# Editing a minibinder against a bacterial HPr family phosphocarrier protein

Target sequence: MSELRAEVEVINKLGLHARAAGLLVKRAQEFKDAELHLSKDGYEVNGKSIMGVLTLAAAKGEKVLIRTSGNQAKELLDAMCKLFAAKFNEPE

Starting binder sequence: SEEKKERLIETLEAAADVLEEFMKGKNPVVVKVARKIKEFLRENDTVTPEDVKRIIRENAGDDEEVANQFLRIFLSLFKKVENQ

Co-folded model of the target and the binder:
């Protein structure tokens, strides 16, 4: 089972705060045949865990490494990259 | 300032709301601690890191992992609001 990777930058003003974290986890949970891990500065969390994502506390300007695996790994990676690029649907 | 105090309360409450929403029916200790934090925020105009530490200690029981996760999440939010 191969692992896919992408590095993204947090570009929304508020970063991975509560609302953005909730959106990310809800979106990730739609991909039942994939695993998601997010890491920052060597600290890794389960991207389908709200406790994990909130603990990561990634701020604007910080870089996050996204790792996906499983049958839906590519679809999940694409969805996550799109969320970061769209600023988690926040106006700024 | 009064704006920073309100933003802090809102920020902490939003995190507790999300934790309760996602963990309801899955982890009752997380839900209890989240609810107790929200209860404190509703009853008080101000909140300090010591208040949050006390609430976590009093309500997480012997679950050190939940206590540590709450500490990491909530104490970082104080720093984030101070920098905005």
């Amino acid at each position: 089972m191969s692992e896919l990777r992408a590095e993204v930058e947090v570009i929304n003003k508020l970063g991975l705060h509560a609302r953005a974290a909730g959106l990310l986890v809800k979106r990730a949970q739609e991909f039942k045949d994939a695993e998601l891990h997010l890491s920052k500065d060597g600290y890794e969390v389960n991207g389908k865990s709200i406790m994990g994502v909130l603990t990561l506390a990634a701020a604007k300007g910080e870089k996050v490494l996204i790792r996906t695996s499983g049958n839906q790994a590519k679809e999940l990676l694409d969805a996550m990259c799109k969320l970061f690029a769209a600023k988690f649907n926040e106006p700024e | 300032s009064e704006e920073k105090k309100e933003r802090l309360i809102e920020t902490l409450e939003a995190a507790a709301d999300v934790l309760e929403e996602f963990m309801k029916g899955k982890n009752p200790v997380v839900v209890k601690v989240a609810r107790k934090i929200k209860e404190f925020l509703r009853e008080n105009d101000t909140v300090t890191p010591e208040d949050v530490k006390r609430i976590i200690r009093e309500n997480a029981g012997d679950d050190e992992e939940v206590a540590n996760q709450f500490l990491r999440i909530f104490l970082s939010l104080f720093k984030k609001v101070e920098n905005q």

Every structure here, and every gain, loss or tie in binding, is computed rather than measured.

## Variant 1

Q: Does F22->Q + Q84->I in the binder strengthen or weaken the complex with the target?

A: It is predicted to weaken it, so the starting design remains the parent, the best design so far. In helix 1, binder F22 lies against target G22, V25, K26 and I50. Glutamine keeps the last three and hydrogen-bonds to the backbone of target G22, but probably replaces a broad nonpolar ring poorly. At the binder's tail, I84 gives up a faint contact with target L14.

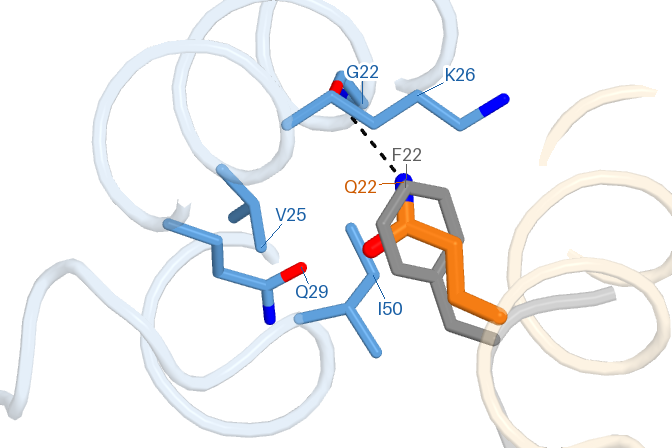
F22->Q, with the old side chain gray, the new one orange, and target G22, V25, K26 and I50 blue. In every panel, a dashed line is a polar contact in that particular model; the text counts only contacts that most of the models share.

## Variant 2

Q: Does L19->D + S76->V compromise binding?

A: Yes, predicted binding is severely compromised. Binder L19, in helix 1, rests on target M51 and L54, while binder S76, in helix 4, grazes target A57. The variant cannot be placed reliably, so its contacts are unknown. Burying a charged aspartate against two nonpolar side chains is a plausible cost.

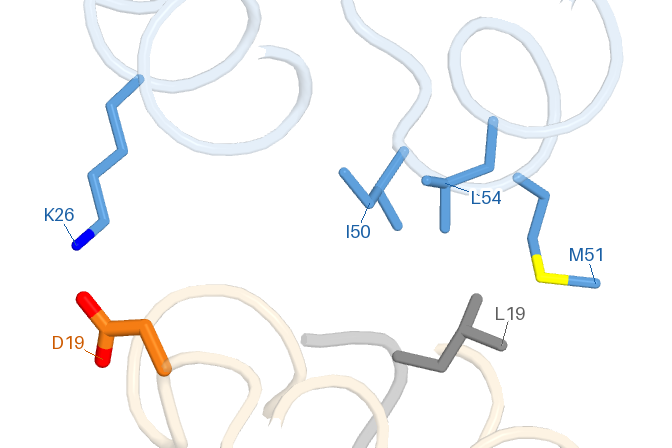
L19->D, laid onto the parent's pose, beside target I50, M51 and L54.

## Variant 3

Q: L19->W + Q84->F: keep or toss, binding-wise?

A: Toss; modelled binding worsens greatly. No trustworthy arrangement of the complex emerges. Tryptophan is hydrophobic, but may be too bulky for the space leucine fills against target M51 and L54. Binder Q84 only skims target L14 in the parent, making its edit the less likely cause.

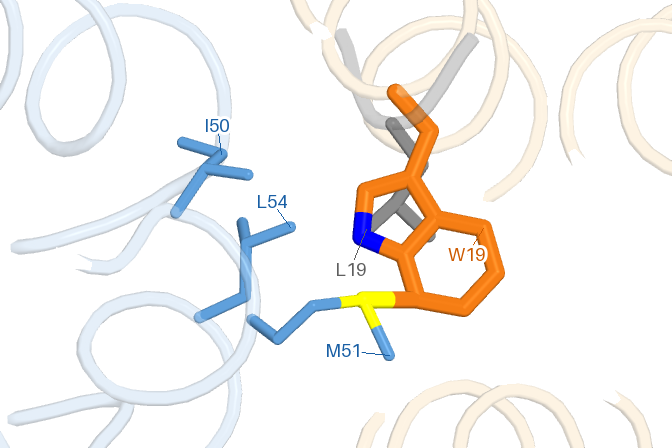
L19->W beside target I50, M51 and L54.

## Variant 4

Q: After I73->W + S76->R, does the binder bind the target more or less avidly?

A: Far less avidly, the prediction suggests. In helix 4, binder I73 spans target M51, L54 and T55, and tryptophan loses M51. Binder R76 reaches target Y43 and T55, where serine only brushed A57. These new contacts may be too little to offset a rigid double ring fitting poorly in isoleucine's place.

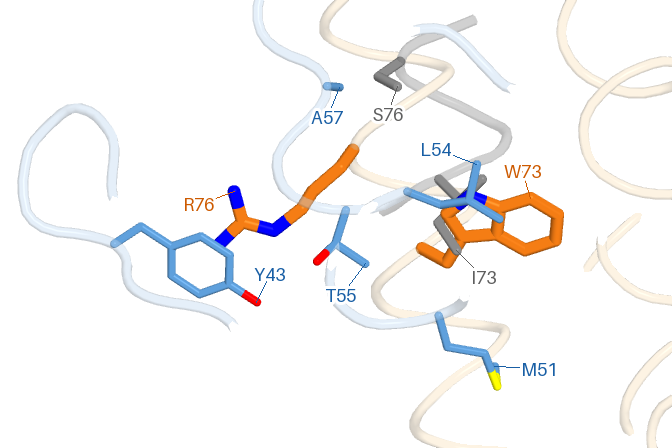
I73->W + S76->R with target Y43, M51, L54, T55 and A57.

## Variant 5

Q: Does I9->K + L19->I strengthen or weaken the complex?

A: It strengthens the modelled complex, and both edits pass into a new parent. Binder I19 meets target M51 and L54 just as leucine did, and binder position 9, also in helix 1, has no lasting contact before or after. The contacts thus leave the gain unexplained. Isoleucine's different branching may fit better, or lysine may help indirectly.

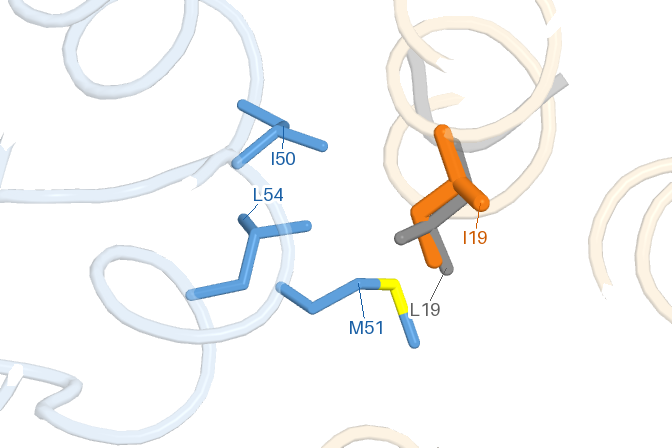
L19->I beside target I50, M51 and L54.

## Variant 6

Q: Does A16->V + F22->A compromise binding?

A: Yes, binding is expected to suffer. Binder A22 retains target I50 but loses G22, V25 and K26, all of which the ring covered. Binder position 16, in the same helix, does not engage the target with either side chain, so the lost packing is the likelier cause.

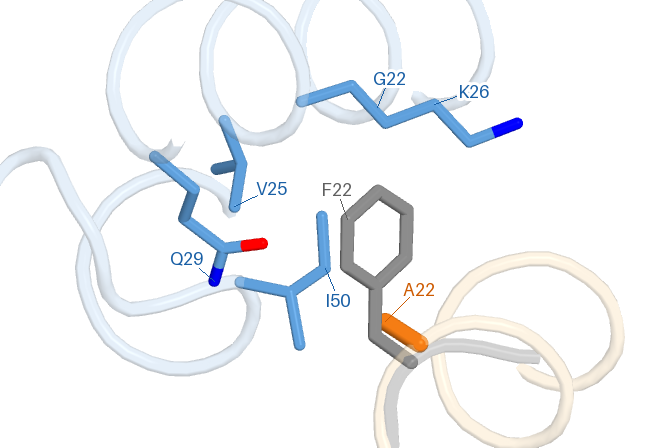
F22->A with target G22, V25, K26 and I50.

## Variant 7

Q: F70->T + R72->L: keep or toss, binding-wise?

A: Either; predicted binding is about the same, and the parent stays. In helix 4, T70 only grazes target M51, on which phenylalanine rested. Binder L72 loses arginine's hydrogen bond to target Y43 and its contact with T55. Meanwhile binder M23 and V30 settle against target M51, perhaps making up the difference.

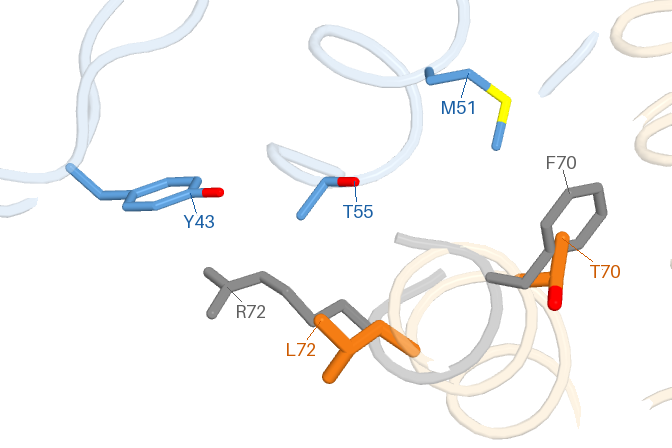
F70->T + R72->L with target Y43, M51 and T55.

## Variant 8

Q: After V18->M + F22->Y, does the binder hold the target more or less avidly?

A: Much less avidly, as modelled. In helix 1, M18 keeps valine's contacts with target A18 and I50 but trades L54 for G22. Binder Y22 hydrogen-bonds to the backbone of target G22 and leaves K26, which also loses its salt bridge with binder E21. The two larger side chains may disturb how the helix sits.

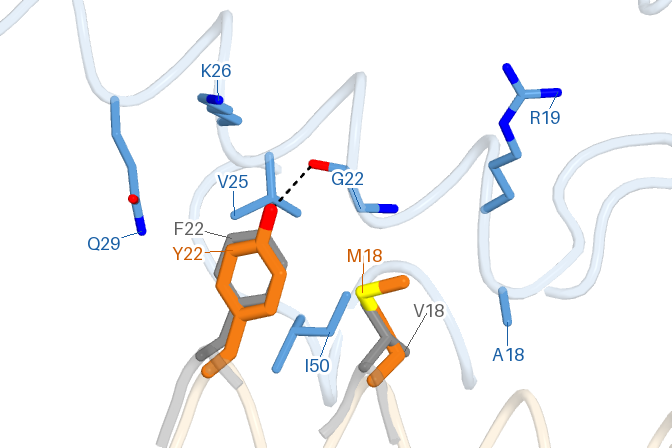
V18->M + F22->Y with target A18, G22, V25, K26 and I50.

## Variant 9

Q: Does F22->Y + I73->V strengthen or weaken the complex?

A: It sharply weakens the predicted complex. Binder Y22 keeps all of phenylalanine's partners and adds a hydrogen bond to the backbone of target G22. Binder V73, though smaller, still meets target M51, L54 and T55. The salt bridge from binder E21 to target K26 vanishes again, suggesting that tyrosine's hydroxyl is accommodated at a neighbour's expense.

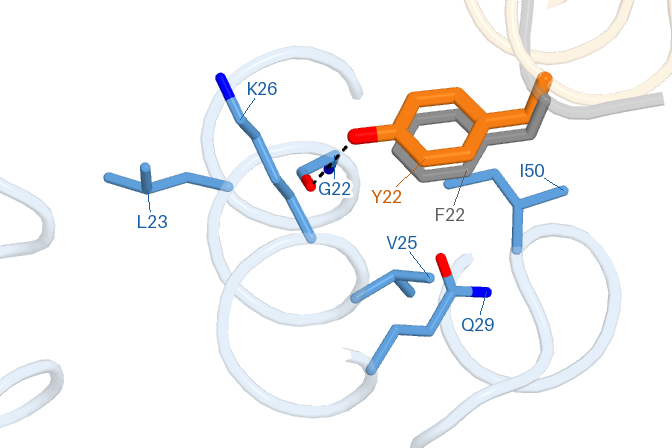
F22->Y with target G22, L23, V25, K26 and I50.

## Variant 10

Q: Does F22->N + F70->V compromise binding?

A: Yes, computed binding falls steeply. Of the ring's four target partners, the short, polar asparagine retains only I50, and binder E21 loses its salt bridge. Binder V70 still touches target M51, now joined by binder V30, so the damage probably centres on helix 1.

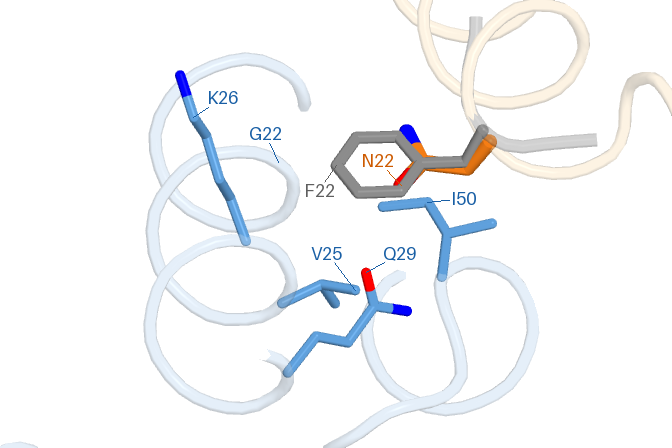
F22->N with target G22, V25, K26 and I50.

## Variant 11

Q: F70->T + K80->R: keep or toss, binding-wise?

A: Either; modelled binding hardly moves, and neither edit is carried forward. In helix 4, K80 has no stable target contact, whereas arginine hydrogen-bonds to the backbone of target L14 and lies against G15 and A59. This brings no net benefit. Binder T70 again mostly lets go of target M51 as binder M23 and V30 close in, suggesting that the ring at 70 is dispensable.

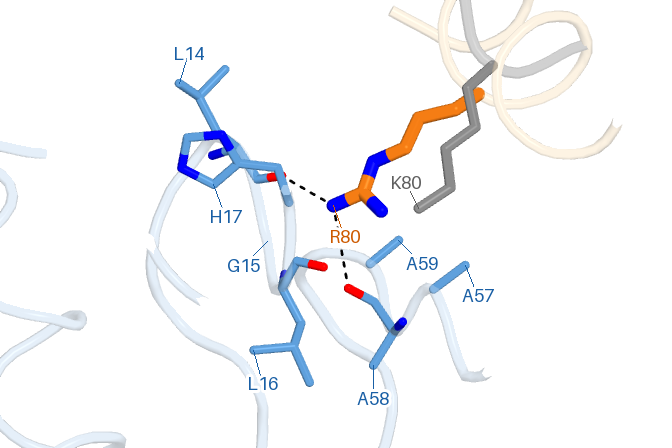
K80->R with target L14, G15 and A59.

## Variant 12

Q: After E21->L + I73->F, does the binder bind more or less avidly?

A: Far less avidly, by prediction. Uncharged leucine cannot form glutamate's salt bridge with target K26 and finds no other steady partner. Binder F73 keeps target L54 but loses M51 and T55, and binder F70 also parts from target M51. Both helices lose contacts, and their shares of the harm cannot be separated.

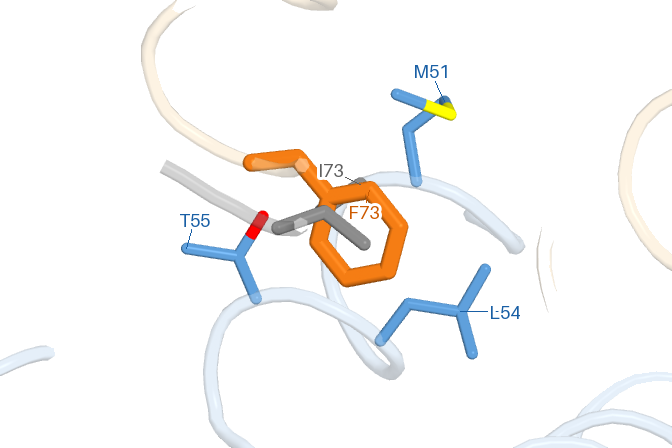
I73->F with target M51, L54 and T55.

## Variant 13

Q: Does I19->V + M23->F strengthen or weaken the complex?

A: It is expected to weaken it greatly. One carbon shorter than isoleucine, binder V19 holds target M51 but no longer reaches L54. In helix 1, F23 adds target M51 to methionine's contact with I50, while binder I73 loses target T55. Extra bulk at one position seems unable to fill a gap at another.

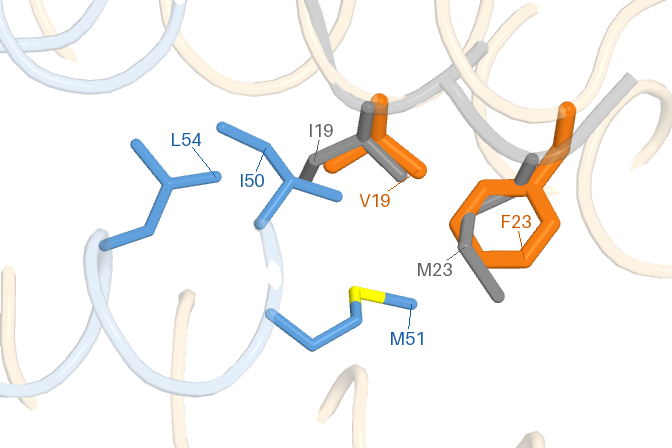
I19->V + M23->F with target I50, M51 and L54.

## Variant 14

Q: Does F70->M + I73->F compromise binding?

A: Yes, the predicted loss is large. Binder position 70 comes away from target M51. Binder F73 touches target M51 and L54, but both it and binder R72 lose target T55. Since position 70 tolerates threonine, an awkward fit of the ring at 73 is the stronger suspect.

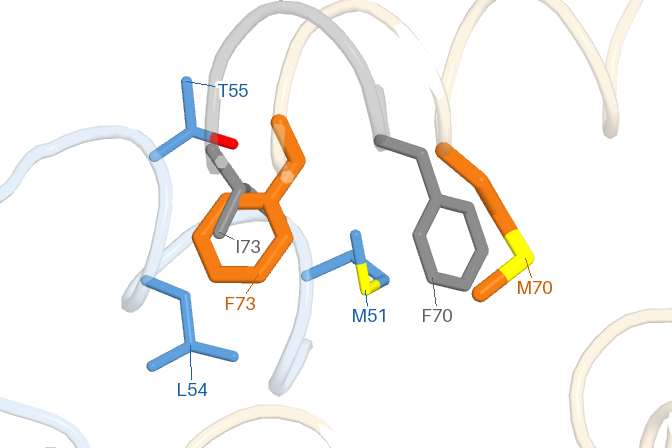
F70->M + I73->F with target M51, L54 and T55.

## Variant 15

Q: V30->I + I73->D: keep or toss, binding-wise?

A: Toss; computed binding is far worse. The complex is too uncertain for new contacts to be read. In the parent, V30 of helix 2 only skims target M51, whereas binder I73 covers target M51, L54 and T55. Aspartate would probably have to shed water there with no opposite charge to compensate.

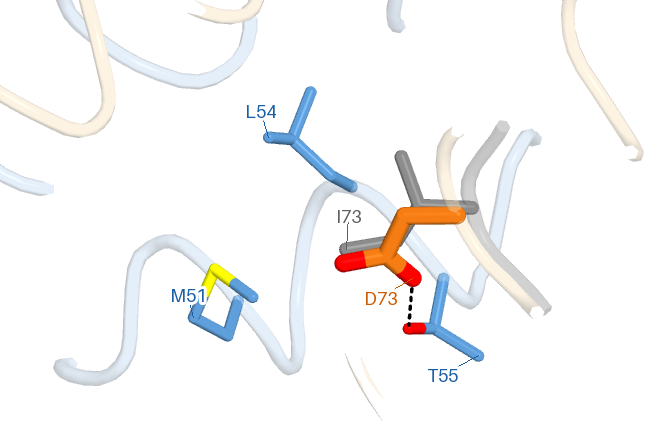
I73->D with target M51, L54 and T55.

## Variant 16

Q: After I19->V + M23->I, does the binder bind more or less avidly?

A: Less avidly, it seems from the prediction. Binder I23 preserves methionine's contact with target I50, while binder V19 again keeps target M51 and loses L54. That repeated loss suggests valine is too short here, although both variants also alter position 23.

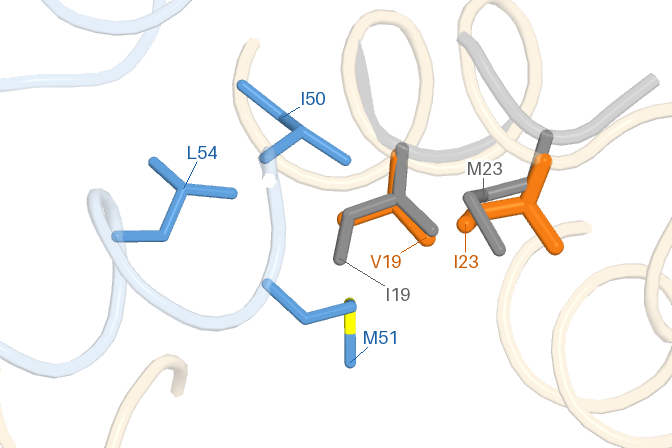
I19->V + M23->I with target I50, M51 and L54.

## Variant 17

Q: Does A14->E + A15->Y strengthen or weaken the complex?

A: It is predicted to strengthen it, and both edits join the parent. In helix 1, A15 only brushes target A18 and L54. Tyrosine lies against both and reaches target H17, its broad ring covering surface that a methyl group cannot. Binder position 14 merely grazes target A18 before and after, so the contacts point to tyrosine, though neither edit is tested alone.

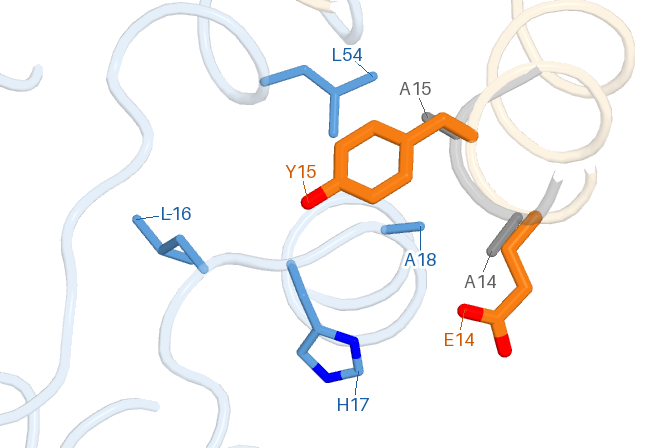
A14->E + A15->Y with target L16, H17, A18 and L54.

## Variant 18

Q: Does Y15->I + M23->E compromise binding?

A: Yes, modelled binding declines from that of the new parent. Binder I15 retains target A18 but loses H17 and L54, consistent with a benefit from the ring's reach. Binder E23 still meets target I50, but sets a charge beside a nonpolar side chain, which may add to the cost.

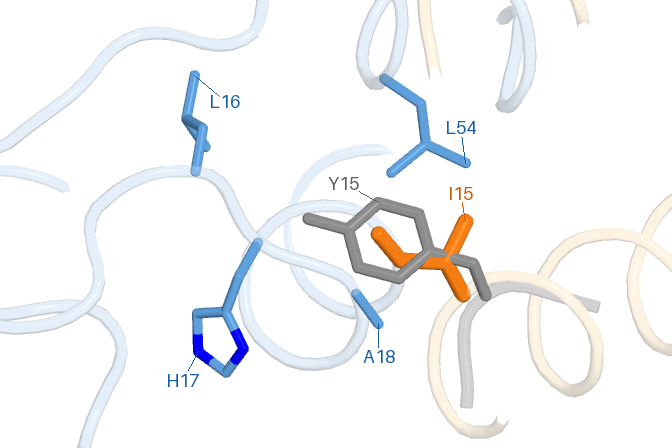
Y15->I with target L16, H17, A18 and L54.

## Variant 19

Q: I19->F + I73->V: keep or toss, binding-wise?

A: Toss; predicted binding is much worse. Binder F19 still touches target M51 and L54. Binder position 73, which meets those same two in this parent, shifts to target L54 and T55 as valine. A bulkier residue on one helix and a smaller one on the other may spoil their shared fit around target M51.

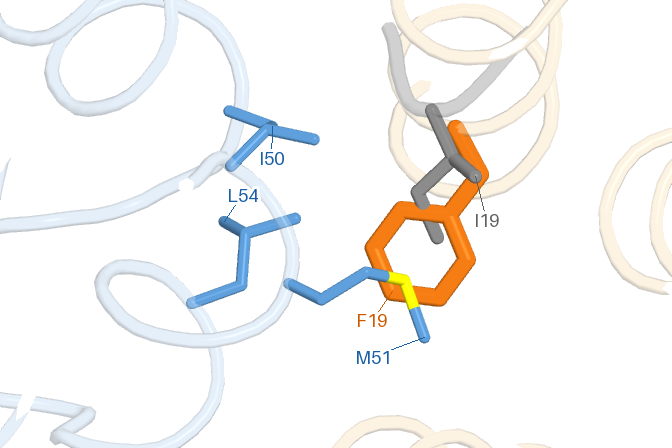
I19->F with target I50, M51 and L54.

## The resulting design

The best design is variant 17, which carries I9->K + A14->E + A15->Y + L19->I. It is predicted to bind far better than the starting design, and its interface is modelled with confidence.

Final sequence: SEEKKERLKETLEEYADVIEEFMKGKNPVVVKVARKIKEFLRENDTVTPEDVKRIIRENAGDDEEVANQFLRIFLSLFKKVENQ

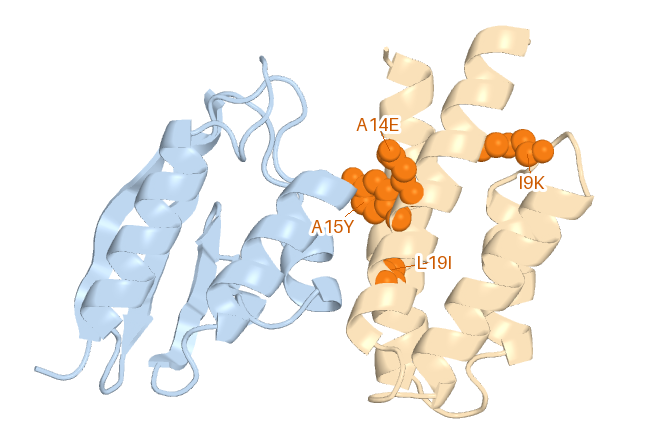
The whole final complex, with the target pale blue, the binder pale orange and the side chains that differ from the start as orange spheres.

## What this target wants from a binder

The predictions favor close nonpolar packing around target I50, M51 and L54, supplied by binder helices 1 and 4. Because edits come in pairs, each preference is an inference. Binder positions 19 and 73 fare best with isoleucine, a medium-sized aliphatic side chain. Every variant placing valine, an aromatic ring or aspartate at either has weaker predicted binding.

Rings suit two other binder positions: phenylalanine at 22, over target G22, V25, K26 and I50, and tyrosine at 15, over target H17, A18 and L54. The predictions argue against shrinking either, or making position 22 more polar, even for a new hydrogen bond. They also favor retaining binder V18 and M23 against target I50, and the acidic binder E21 opposite target K26.

Binder positions 70, 72 and 80 appear more forgiving. Added contacts at the edge, from arginine at 76 or 80, come with no net predicted gain, so the fit of the nonpolar centre deserves priority.